Interviewer: The target is aminoacyl carrier protein 2 from Bradyrhizobium diazoefficiens: MHNTAINVQNRVLSVVRSVLQQNAISADVHPESRLVDIGLSSMGMVELMLKVEAEFDLILPQFEITPENFRSVKAMERMILNQLGSGSG

The starting minibinder is: SLLDIPFEELTPEQQKEIAREMVRAVIAIPPAEVEKYRNLPIDLRDEKVAENFFKALREVLKELGLTGDSENQ

Designer: All structures and binding outcomes here are computed, not measured.

Interviewer: In a binder loop, Thr67 touches target Gln62 and Ile65, and Gly68 forms a backbone hydrogen bond with target Leu60. Could T67W+G68F give a tighter hold?

Designer: No, a looser hold is predicted, so the starting design stays. Trp67 bonds to target Leu60's backbone and touches Pro61, Gln62 and Ile65. Phe68 meets target Ile59 but loses glycine's bond, and binder Arg38 loses its salt bridge to target Glu47. Two bulky rings may distort the loop.

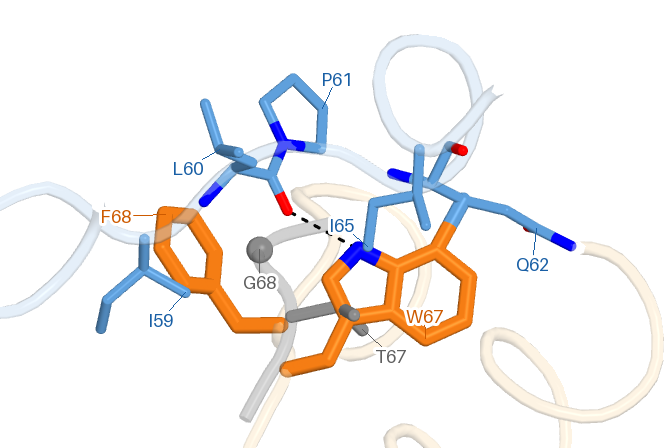
T67W+G68F beside target Ile59, Leu60, Pro61, Gln62 and Ile65, with old side chains gray, new ones orange and target residues blue. Each close-up shows one of several predicted models, with close polar atoms joined by dashes; the discussion ignores those that don't recur across predictions.

Interviewer: Binder Ile5 has no steady contact, Val26 in the first helix rests against target Met43, Val46, Glu47 and Leu50, and Thr67 touches target Gln62 and Ile65. Will the target be bound less tightly after I5T+V26A+T67S?

Designer: No, more tightly, by prediction, making this the best design so far. Thr5 stays clear, Ala26 only grazes valine's partners, and Ser67 hydrogen-bonds to target Gln62. Binder Val23 and Tyr37 reach target Val46 and Met43, respectively. Smaller side chains may let the binder settle, but no single swap can take credit.

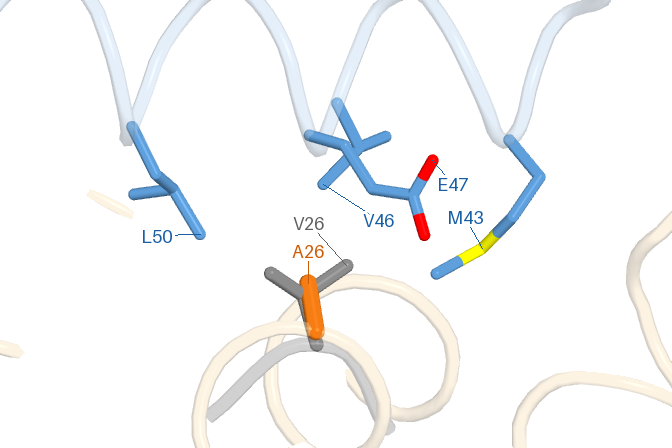
V26A beside target Met43, Val46, Glu47 and Leu50.

Interviewer: Ala32, in the binder's second helix, makes no lasting target contact. Should we expect A32S to improve binding?

Designer: Yes, improvement is expected, and the swap is kept. Ser32 makes no lasting contact either, and binder Val23 leaves target Val46. The contacts don't explain the gain.

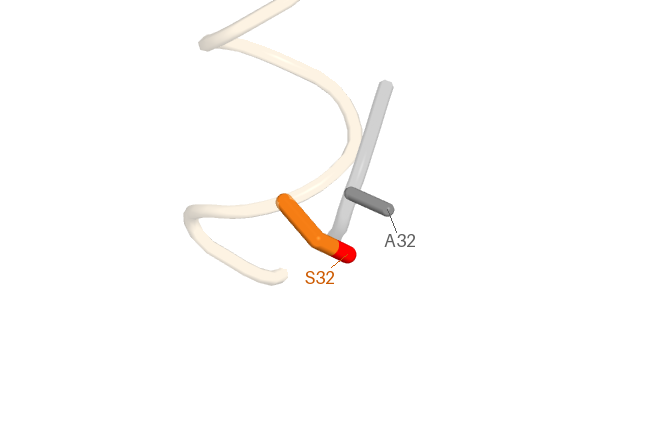
A32S, with no target residue close enough to draw.

Interviewer: Binder loop residue Arg38 hydrogen-bonds to target Asn23. Relative to the best design so far, would R38L raise or lower binding?

Designer: Lower it, the prediction says, so arginine stays. Leu38 lies against target Met43, which binder Val34 leaves, and binder Gly68 loses a backbone bond to target Gln62. Leucine cannot make arginine's hydrogen bond, but the wider shift may matter more.

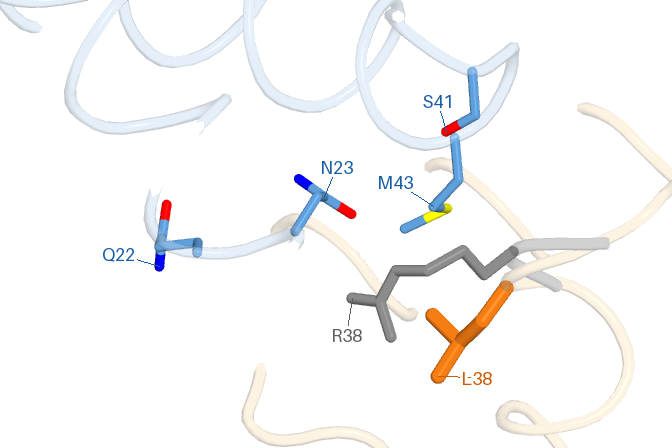
R38L beside target Gln22, Asn23, Ser41 and Met43.

Interviewer: Arg58, in the binder's third helix, touches target Gln62 and Ile65 and forms hydrogen bonds with both. Could R58H tighten the hold?

Designer: No, the modelled hold is looser, and the mutant is dropped. His58 touches both residues but loses the bond to Ile65's backbone. The cost may lie elsewhere: binder Ser67 and Gly68 lose their bonds to target Gln62, and binder Glu51 nears the similarly negative target Glu68.

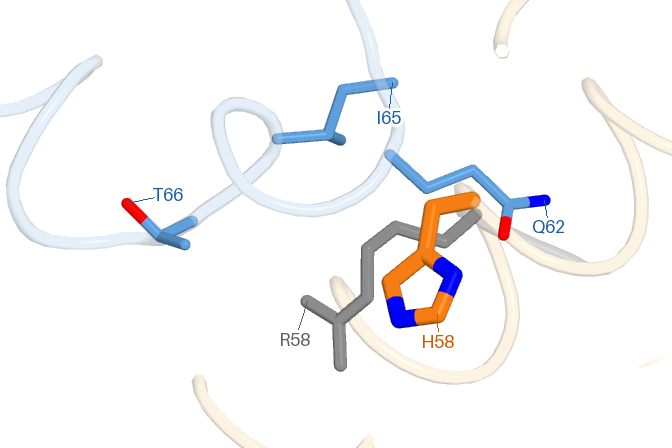
R58H beside target Gln62, Ile65 and Thr66.

Interviewer: In the binder's loops, Ile42 touches target Ser42, and Leu66 brushes target Leu50, Glu53 and Ile59. Third-helix Phe54 nestles among target Met45, Ile65, Thr66, Pro67 and Phe70. Will binding be less tight after I42N+F54Y+L66R?

Designer: Yes, far less tight in the prediction, so none is kept. Asn42 hydrogen-bonds to target Ser42 and Arg66 forms a salt bridge with target Glu53, but Tyr54 and binder Leu44 both lose target Met45. Added polarity may disrupt hydrophobic packing, though the swaps' effects cannot be separated.

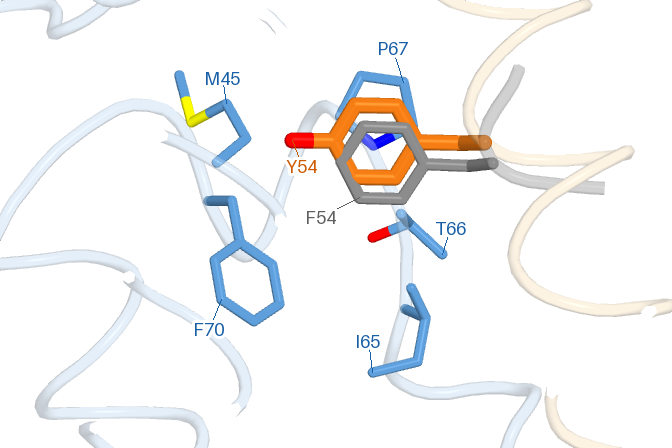
F54Y beside target Met45, Ile65, Thr66, Pro67 and Phe70.

Interviewer: Binder Arg58 bonds to target Gln62 and Ile65, and Ser67 to that same Gln62. If we introduced R58T+S67L, should we expect improvement?

Designer: No, expect no meaningful change, and the best design so far stands. Thr58 touches both target residues and Leu67 leans on Gln62, without those hydrogen bonds. Packing may be enough here.

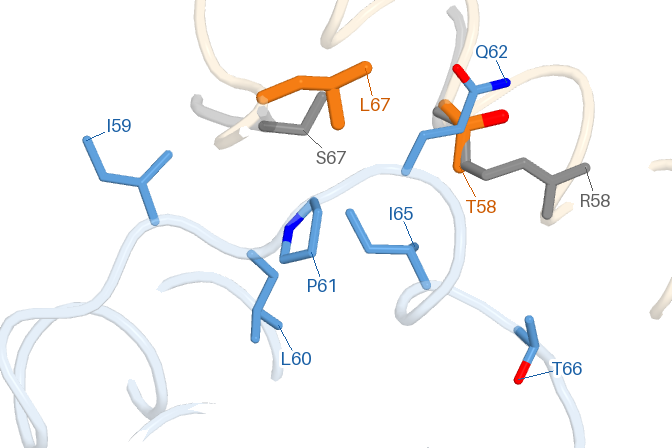
R58T+S67L beside target Ile59, Leu60, Pro61, Gln62, Ile65 and Thr66.

Interviewer: Binder Phe54 occupies the target patch that includes Met45 and Phe70. Would F54L alone raise or lower binding?

Designer: It is predicted to lower it, so phenylalanine remains. Leu54 keeps target Ile65, Thr66 and Pro67 and adds Met49, but loses Met45 and Phe70. Binder Glu47 and Glu51 also approach target Glu68. Leucine is hydrophobic, but probably too small to replace the ring.

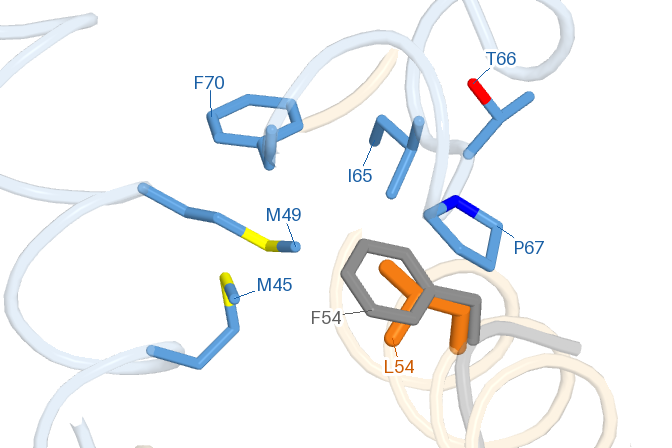
F54L beside target Met45, Met49, Ile65, Thr66, Pro67 and Phe70.

Interviewer: Phe53, in the binder's third helix, covers target Ser42 and Val46, while binder Arg58 and Ser67 engage target Gln62. Could F53Q+R58H+S67M give a tighter hold?

Designer: No, a far looser one is predicted, and the mutant is discarded. No reliable bound arrangement emerges, so its contacts are unknown. Polar glutamine may leave target Val46 poorly covered, but R58H is already unfavorable alone.

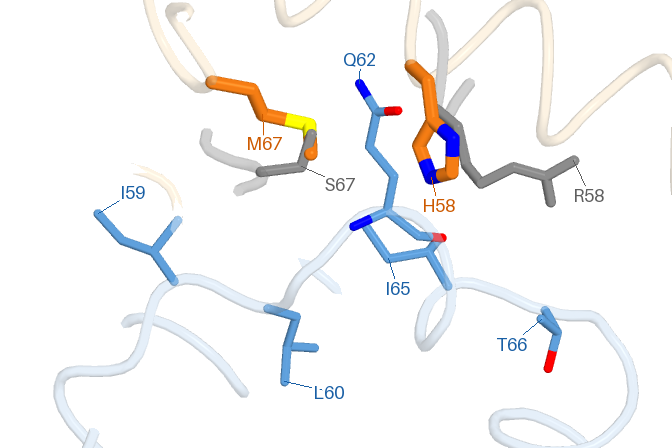
R58H+S67M beside target Ile59, Leu60, Gln62, Ile65 and Thr66.

Interviewer: Binder loop residue Leu44 contacts target Val36, Ser42 and Met45, and third-helix Leu57 contacts target Val46. Will the target be bound less tightly after L44N+L57M?

Designer: Yes, far less tightly, as computed, so both leucines stay. The binder cannot be placed with confidence. Asparagine may remove a hydrophobic anchor, or flexible methionine may fit poorly.

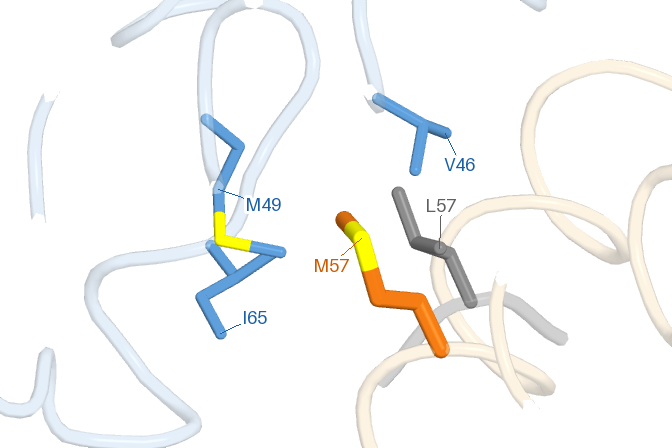
L57M beside target Val46, Met49 and Ile65.

Interviewer: Ile18, in the binder's first helix, has no consistent target contact. Should we expect I18L to improve the binder?

Designer: Yes, improvement is expected, and this becomes the best design so far. Leu18 also stays off the target, so contacts offer no explanation. Leucine generally suits helices better than isoleucine, which might help.

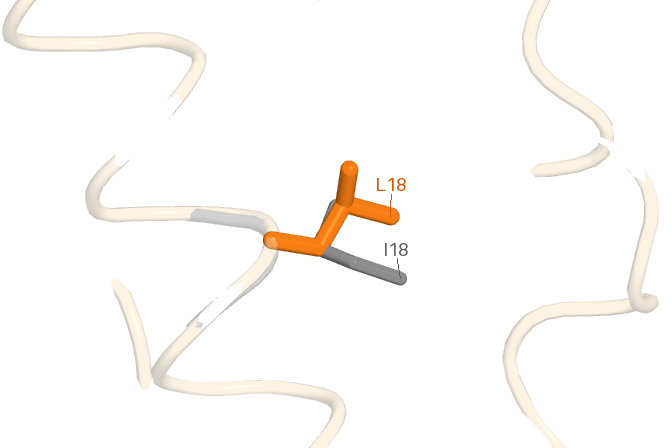
I18L, with no target residue near enough to show.

Interviewer: Binder Ser67 hydrogen-bonds to target Gln62. Would S67L by itself raise or lower binding?

Designer: Neither; predicted binding is about unchanged, and serine stays. Leu67 rests on Gln62 instead. Binder Arg38 trades target Asn23 and Glu47 for Gln22's backbone. These polar links appear replaceable.

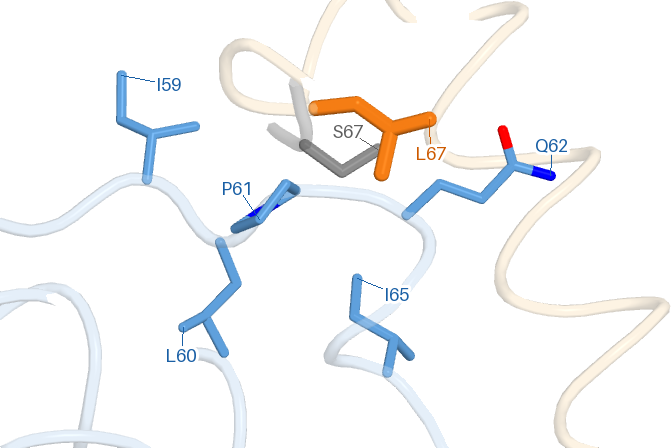
S67L beside target Ile59, Leu60, Pro61, Gln62 and Ile65.

Interviewer: Met22, in the binder's first helix, sits against target Ser42, Met43 and Val46, and Ser67 bonds to target Gln62. Could M22L+S67N tighten the hold?

Designer: No, the modelled hold stays similar, and neither swap is adopted. Leu22 keeps methionine's partners, while Asn67 only skims target Ile59, Leu60 and Gln62. New contacts, including binder Leu57 with target Val46, may offset the lost bond.

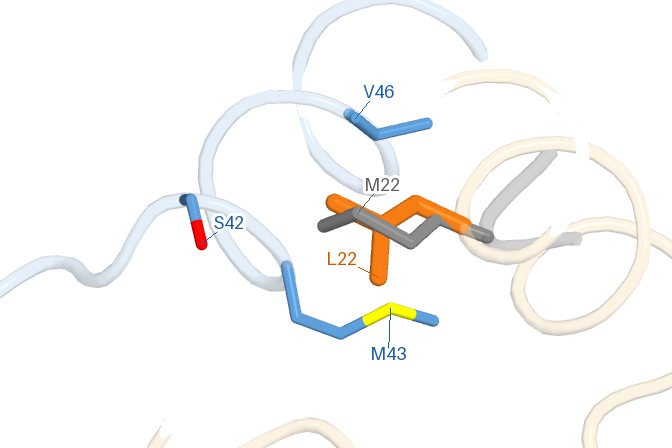
M22L beside target Ser42, Met43 and Val46.

Interviewer: Binder Met22 covers that same patch, and Arg58 bonds to target Gln62 and Ile65. Will binding be less tight after M22L+R58E?

Designer: No, about equally tight by prediction, so nothing is carried forward. Leu22 touches target Met43 and Val46. Glu58 retains arginine's packing and the backbone bond to Gln62, suggesting that positive charge isn't essential there.

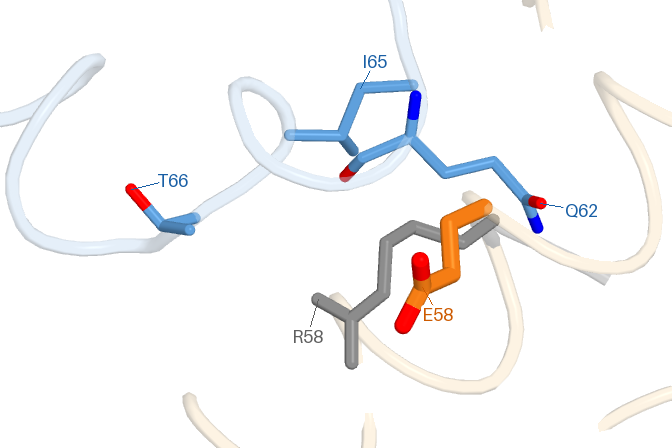
R58E beside target Gln62, Ile65 and Thr66.

Interviewer: Binder Met22 touches target Ser42, Met43 and Val46, while loop residue Ile29 has no steady contact. Should we expect improvement from M22L+I29G?

Designer: Yes, improvement is expected, and both are kept. Leu22 preserves those contacts, Gly29 makes no steady one, and binder Leu57 gains target Val46. Since the other M22L mutants show no gain, glycine may help by relaxing the loop, but neither swap is tried alone.

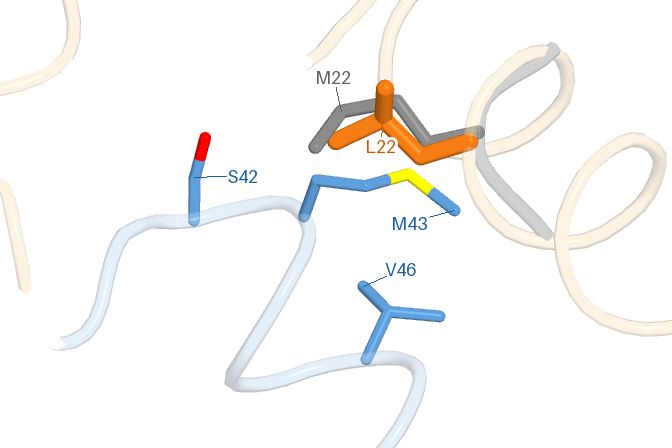
M22L with target Ser42, Met43 and Val46.

Interviewer: Which design is best overall?

Designer: The one carrying I5T+I18L+M22L+V26A+I29G+A32S+T67S, predicted to bind far better than the start: SLLDTPFEELTPEQQKELARELVRAAIAGPPSEVEKYRNLPIDLRDEKVAENFFKALREVLKELGLSGDSENQ

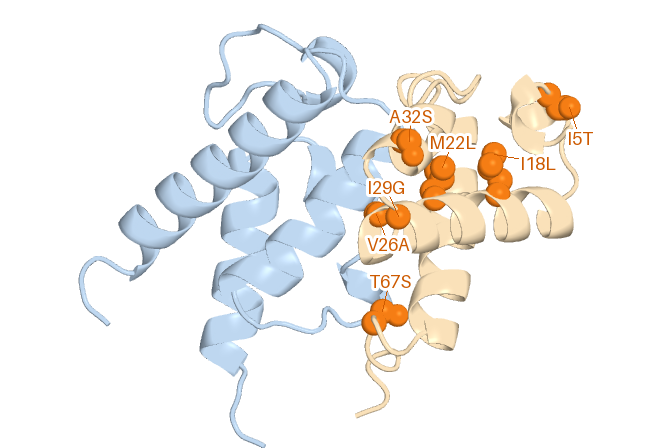
The final complex, with the target pale blue, the binder pale orange and side chains that differ from the start as orange spheres.

Interviewer: What does this target want from a binder?

Designer: The predictions favor hydrophobic side chains over the target's Met43, Met45, Val46 and Met49, supplied by binder Leu22, Leu44, Phe53, Leu57 and Leu61. The clearest preference is for phenylalanine at binder position 54, spanning target Met45 and Phe70.

Around that core, they favor arginine over leucine at binder position 38, and a loop that lets Gly68 pair with the backbone of target Leu60 and Gln62. Binder positions 58 and 67 tolerate several side chains near target Gln62. Small residues at 26 and 29 appear in improved mutants, though only alongside other swaps, and Ser32 and Leu18 help without steady target contact.

The predictions disfavor histidine at 58, paired bulky rings at 67 and 68, and mutants that make binder positions 44, 53 or 54 more polar, though each of those carries other swaps. Extra hydrogen bonds or salt bridges seem a poor trade for core packing.